Target, a thioredoxin-like fold domain-containing protein from the DPANN group: MKVKIFTKDECPNCPQAKDIGEKLETEGHNIEYYNISTIDGLTESSFYRIMSTPSILITEDDNKERNAWRSTLPSITEIRKVLAK

Starting nanobody: QVQLQESGGGLVQPGGSLRLSCAASGSISNFDVMGWYRQDPGKGRELVALIVFNVRSRYAGSVKGRFTISRDNAKNTVYLEMSSLKPEDTAVYYCNAFNPGFTTPEEEFWGQGTQVTVSS

Folding the sequences together gives this model.
């Protein structure tokens, strides 16, 4: 599974999402960061219909969506539960 | 306000080809993202293809290698070239224009849909 973290420049709540990503990386999870101000980030966010930042998405290794938090950031415990399955 | 109108749908045999067109009533150069979605009866719309800034295309896995999206800003038109069509491609196809609201105001427009039917 992959954890995809969507951010933008000048985003007050994005530091919290990045902190979650850093903790999950130290746990050995595959974390991808997408800045929606870039073409690559906009392409990824548009593909999954991410309409606001920060957002967190969990995909299978083949990029099939499994879970998404498109409005309110989850707790790291919620993310860990999905990743343990 | 932008209005989108799809055309080019129809009945085609398996292995056949179609070209869908999406004509816009306003300038599509103002939209960061254009795309094609499709819908089976009783299901939600699924992404088929998108194009970002006329420079980056991305496809659903089920159509990759068979479909090509393109965008002609001068003609205010988005195309979907479909080849090697399968019965599973049967759906209503919708054109979409989208600005996510990060550098321009957020807005999204949908076309009315065009039916594609792949059947012998």

The site centers on a helical stretch of the target, Ile39 to Phe47, and its neighboring loops. The nanobody covers the hydrophobic side chains Ile39, Leu42, Phe47 and Met51, and forms salt bridges to Asp40, Glu44 and Arg49. Numbering runs sequentially along each chain, not by an antibody scheme.

All structures and binding changes here are computed predictions, not experimental observations. Each candidate is built on the baseline, the best design so far, and compared with it.

## Candidate 1

Per the model, F53R/F98Q probably leaves affinity about unchanged. Binder Arg53 in CDR2 lies against target Ile39 and Leu42 as the phenylalanine does, and Gln98 in CDR3 still meets target Met51. The carbon stems of these polar residues may stand in for the rings. The baseline stays.

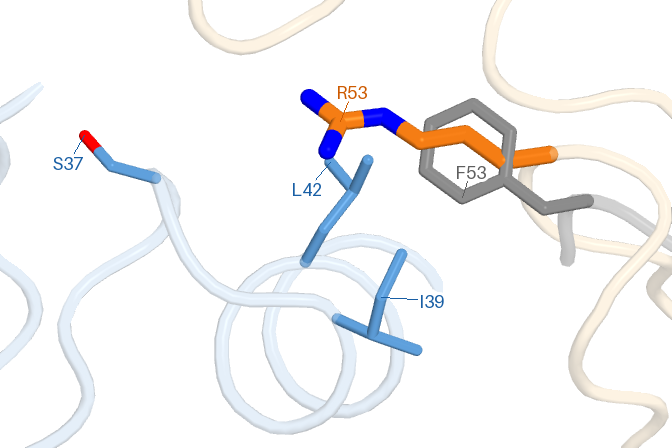
F53R beside target Ser37, Ile39 and Leu42, with the old side chain gray, the new one orange and the target's residues blue. Dashes in these pictures mark polar contacts in a single prediction; some don't hold up in repeat predictions, and the text doesn't count them.

## Candidate 2

With N54G/F98W/E106F, predicted binding rises. In CDR3, Trp98 extends beyond target Met51 to Ser46 and Arg49, and Phe106 settles against Met51, which the glutamate only grazes. Position 54 has no lasting contact either way. Better burial of the methionine is a plausible cause, though no swap is isolated. All three enter the baseline.

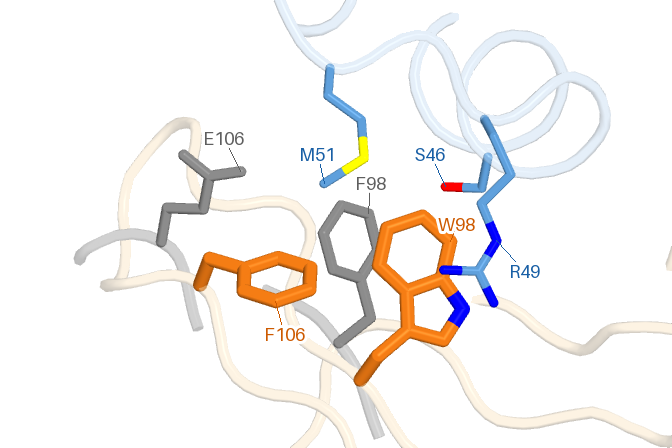
F98W and E106F with target Ser46, Arg49 and Met51.

## Candidate 3

Flag on R58S/P100S/F102H: possible affinity loss. Binder Ser58 gives up the arginine's salt bridge to target Glu44 and only brushes Thr43 and Phe47. In CDR3, His102 loses the phenylalanine's packing against target Ile36, Leu42, Met51 and Ser52, while position 100 makes only glancing contact before and after. Either loss could account for the result. The baseline stays.

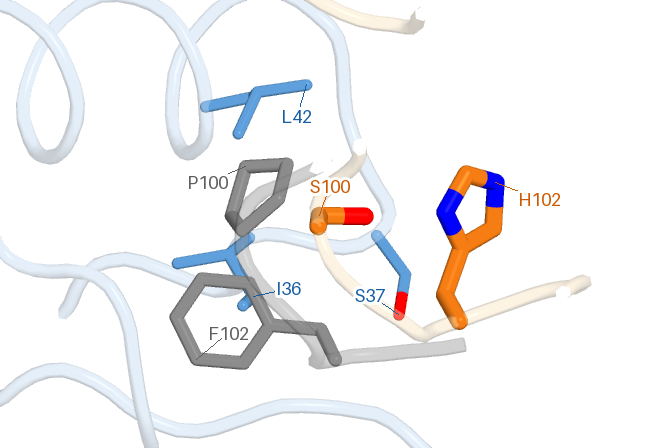
F102H and P100S near target Ile36, Ser37 and Leu42, with the old binder overlaid on the new pose.

## Candidate 4

Versus the baseline, F53Y/R58S is probably a much weaker binder. No reliable pose emerges, so new contacts cannot be read. The swaps remove the arginine that pairs with target Glu44 and add a hydroxyl to the ring facing Ile39 and Leu42. Their effects cannot be separated, and neither is kept.

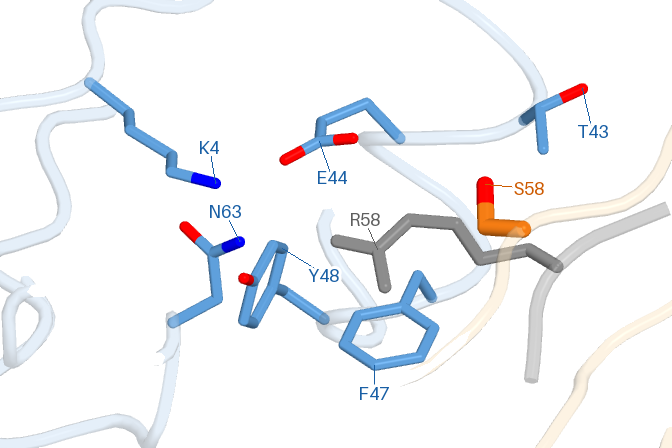
R58S with nearby target residues, including Thr43, Glu44 and Phe47.

## Candidate 5

The model suggests that P105D boosts affinity. Neither residue at this CDR3 position holds a contact, but the pose shifts. Binder Asp32 and Val33 now meet target Leu42, and Arg58 is no longer close to the like charge of target Lys4. Target Arg49 gains packing from binder Tyr37 while losing Asn96 and Trp98. Removing the proline may let the loop reseat itself. P105D joins the baseline.

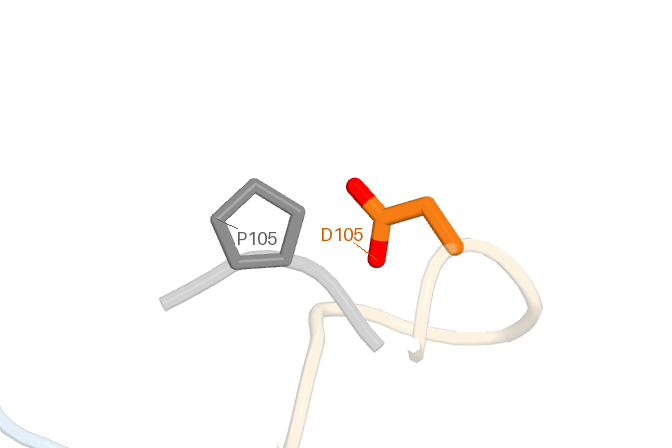
P105D, with the old binder overlaid on the new pose and no target residue near enough to draw.

## Candidate 6

On trying V55I, modelled binding drops. The longer CDR2 side chain rests on target Ile39, which valine hardly reaches. However, binder Pro100 leaves target Ile36, and Gly101 loses its backbone hydrogen bonds to target Met51 and Thr53. The local gain may come at a cost to CDR3's fit. Val55 stays.

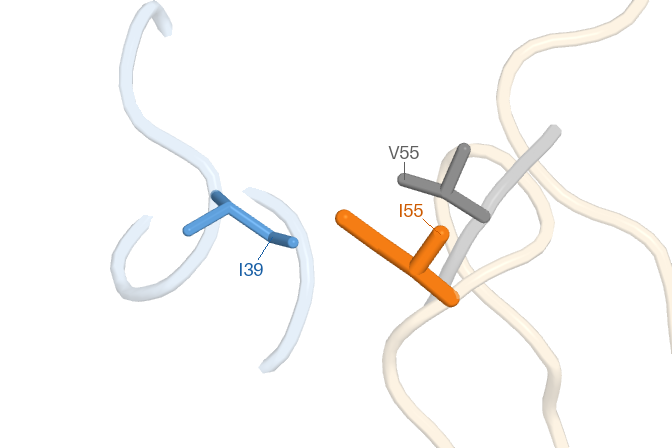
V55I next to target Ile39.

## Candidate 7

V33P/V52F/R58G is flagged for a large possible loss of affinity. The model finds no convincing pose. In the baseline, both valines sit against target Leu42, and Arg58 bridges to Glu44. A proline in CDR1, a bulky ring in a valine's space or the missing charge could each be responsible. Nothing carries forward.

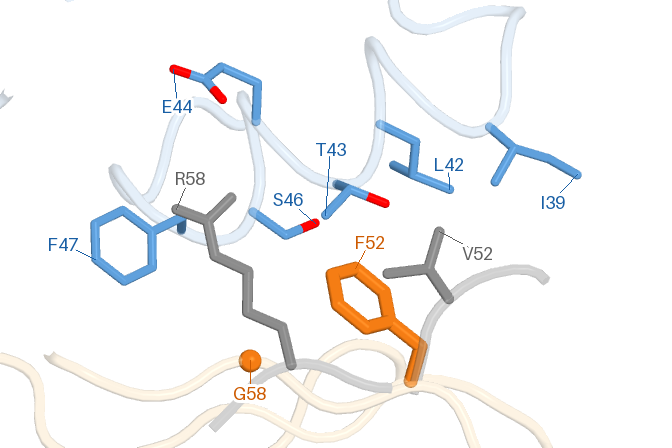
V52F and R58G facing target residues that include Leu42, Thr43, Glu44 and Phe47.

## Candidate 8

Against the baseline, D32R/V52N is expected to bind far more weakly. Binder Arg32 keeps contact with target Leu42 and adds a hydrogen bond to the Ser37 backbone. Asn52 hydrogen-bonds to target Thr43 and trades Leu42 for Ile39. The pose shifts, pulling binder Phe53 off Ile39 and Leu42, and Arg56 off Ile39. New polar bonds seem a poor exchange for this hydrophobic packing. The baseline stays.

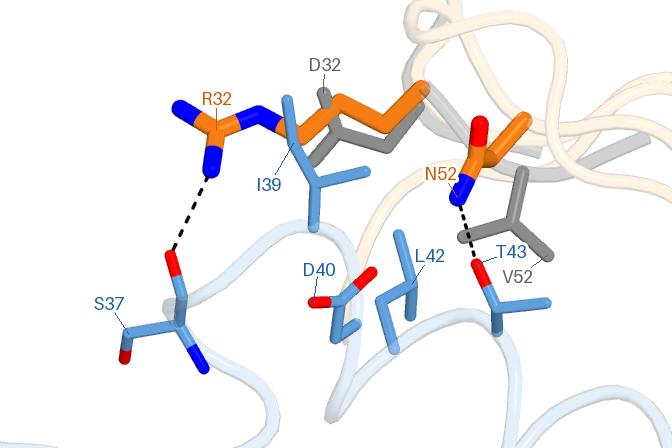
V52N and D32R near target Ser37, Ile39, Leu42 and Thr43, with the old binder overlaid on the new pose.

## Candidate 9

According to the model, P100F probably lowers affinity. The ring reaches target Leu42 and Met51 as well as the proline's partner, Ile36, but neighboring Gly101 loses its backbone bonds to target Met51 and Thr53. The bulk may push CDR3 out of position, or the loop may need proline's rigidity here. Pro100 stays.

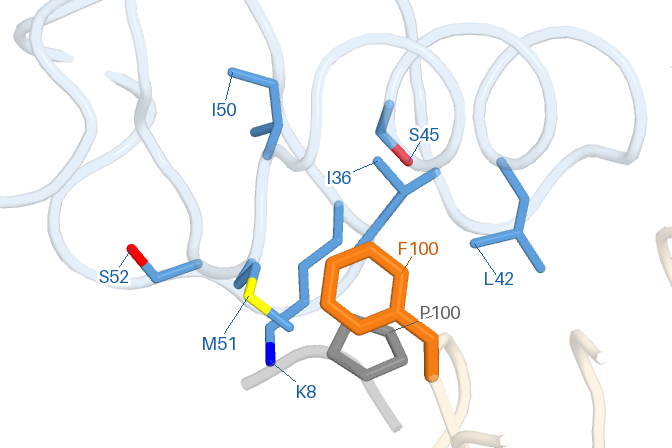
P100F among target residues including Ile36, Leu42 and Met51.

## Candidate 10

With L50M/F102V/T103V, computed binding falls. Binder Met50 adds target Phe47 to its contact with Ser46, but the CDR3 tip lets go. In the baseline, Phe102 lies on target Lys8, Glu10, Cys11 and Pro12, and Thr103 bonds through backbone to Ser52 and Thr53. Neither valine holds any contact, which likely outweighs the gain. The swaps are dropped.

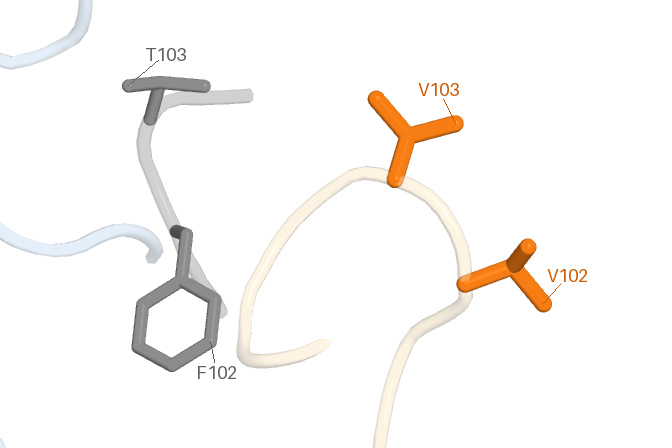
F102V and T103V, with the old binder overlaid on the new pose and no target residue close enough to show.

## Candidate 11

Flag on S57T/T103S: possible affinity gain. Binder Ser103 keeps the threonine's hydrogen bonds to target Ser52 and Thr53, and position 57 in CDR2 has no steady partner before or after. The contacts do not explain the result. Both swaps enter the baseline.

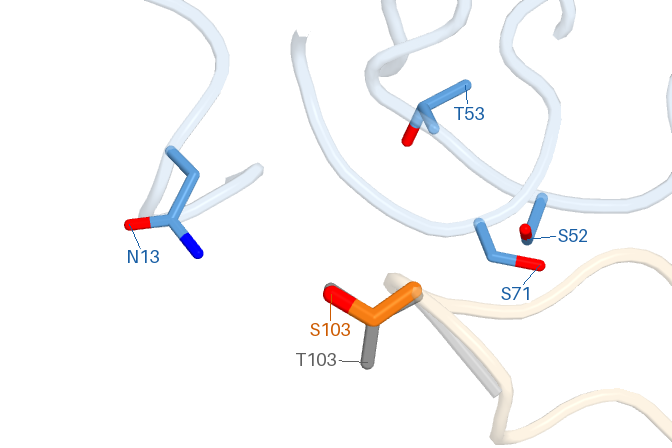
T103S with target Asn13, Ser52, Thr53 and Ser71.

## Candidate 12

Compared with the baseline, S29E/Y59F/E107Q is probably the weaker binder. Binder positions 29 and 107 stay clear of the target, and either ring at 59 just skims target Phe47. Elsewhere, Gly101 loses its backbone bonds and Trp98 leaves target Leu42, which Pro100 picks up. Any effect appears indirect. The baseline stays.

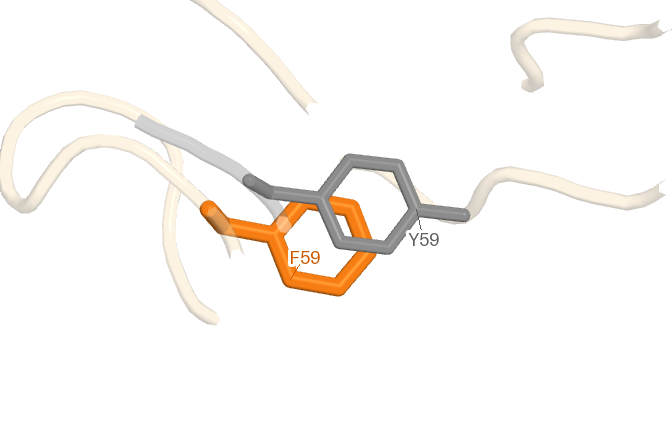
Y59F, with no target residue within drawing range.

## Candidate 13

Per the model, R56W/W98M/F102R probably cuts affinity sharply. Binder Trp56 retains target Ile39 but loses Thr43 and the salt bridge to Asp40. Met98 keeps Ser46 and Met51 but misses Leu42, and Arg102 abandons the target's Lys8 to Pro12 loop. The pose shifts, and with several anchors weakened together, no single swap can be blamed. None is kept.

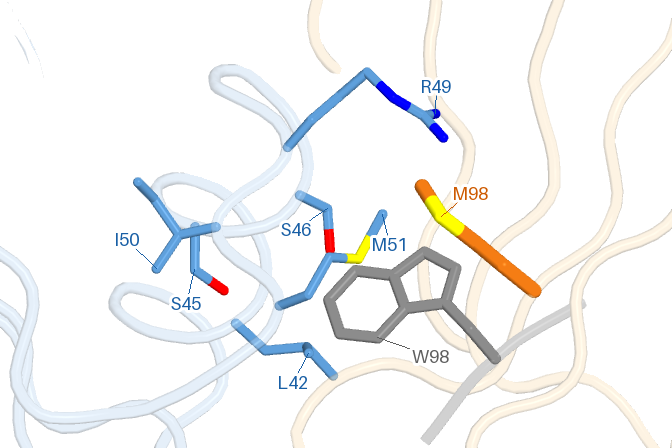
W98M with surrounding target residues, including Leu42, Ser46 and Met51.

## Candidate 14

V55I is tried on the updated baseline, and predicted binding drops. Isoleucine again gains packing on target Ile39. This time the loss falls on binder Phe102, which leaves target Lys8 and Glu10. In both backgrounds, extra bulk here seems to disturb CDR3 from a distance. Val55 stays.

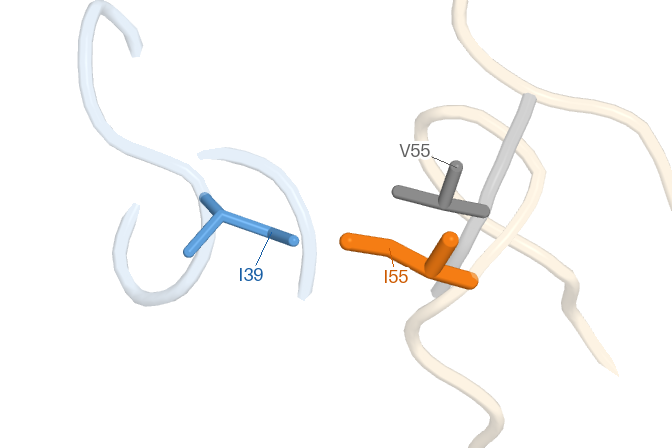
V55I and target Ile39.

## Candidate 15

E107Q alone is flagged for a possible loss of affinity. Neither side chain at this CDR3 position has a steady partner, so the contacts offer no explanation. Candidate 12 shares the swap and the direction, hinting that the charge matters indirectly. Glu107 stays.

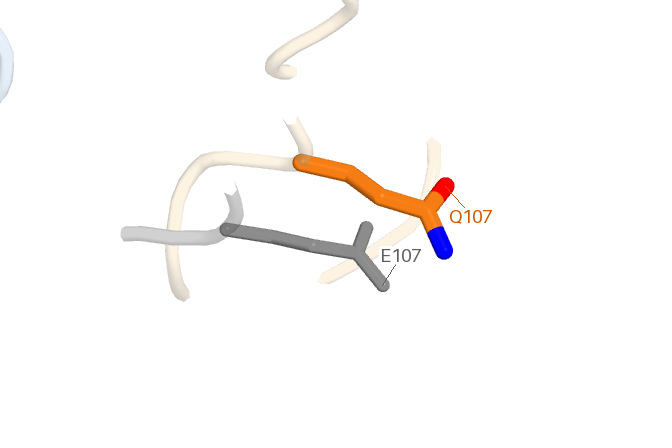
E107Q, with no target residue near enough to appear.

## Candidate 16

Versus the baseline, W98Q is probably a far weaker binder. Tryptophan spans target Leu42, Ser46 and Met51, whereas glutamine only brushes Ser46 and Arg49. Binder Pro100 also leaves target Ile36, and Gly101 loses its backbone bonds. Since glutamine replaces phenylalanine without evident cost in candidate 1, the advantage seems specific to the broad indole, which may also brace CDR3. Trp98 stays.

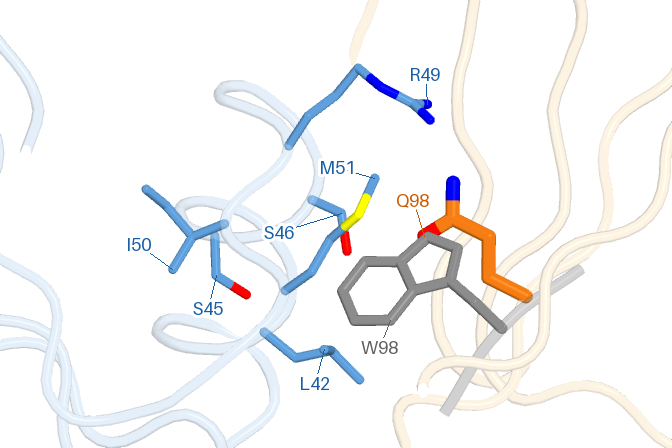
W98Q with target residues including Leu42, Ser46, Arg49 and Met51.

## What the target wants

The best design is candidate 11, carrying N54G/S57T/F98W/T103S/P105D/E106F. It has a confidently modelled interface and is predicted to bind far better than the start.

Final sequence: QVQLQESGGGLVQPGGSLRLSCAASGSISNFDVMGWYRQDPGKGRELVALIVFGVRTRYAGSVKGRFTISRDNAKNTVYLEMSSLKPEDTAVYYCNAWNPGFSTDFEEFWGQGTQVTVSS

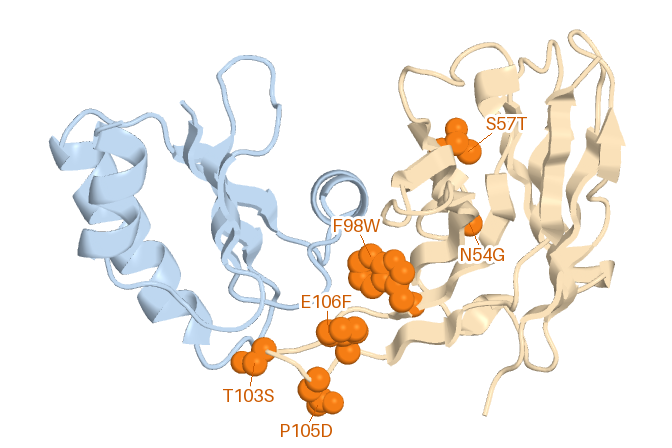
The final complex, with the target pale blue, the binder pale orange and side chains that differ from the start as orange spheres.

The predictions favor hydrophobic cover for the target's helix and Met51. Binder Val33, Val52 and Phe53 surround Leu42, with Phe53 also on Ile39, although arginine appears tolerable at 53. Leu47 covers target Phe47, and Phe106 lies on Met51. Tryptophan at 98 has the clearest support from a single swap.

They also favor keeping the charge pairs: binder Arg56 with target Asp40, Arg58 with Glu44, and Glu108 with Arg49, which Tyr37 also hydrogen-bonds. Every candidate lacking either binder arginine fares worse, though always with other swaps present.

In CDR3, the favored arrangement has Pro100 on target Ile36, Phe102 on the Lys8 to Pro12 loop, and Gly101 and Ser103 bonding through backbone to Met51, Ser52 and Thr53. Aspartate is preferred to proline at 105, and glutamate to glutamine at 107, without direct contact.

The model argues against added bulk at 55 or 100 and, less certainly, against replacing Val52 or Phe102. Here, a new contact tends not to pay when it unseats CDR3 or the packing on the helix.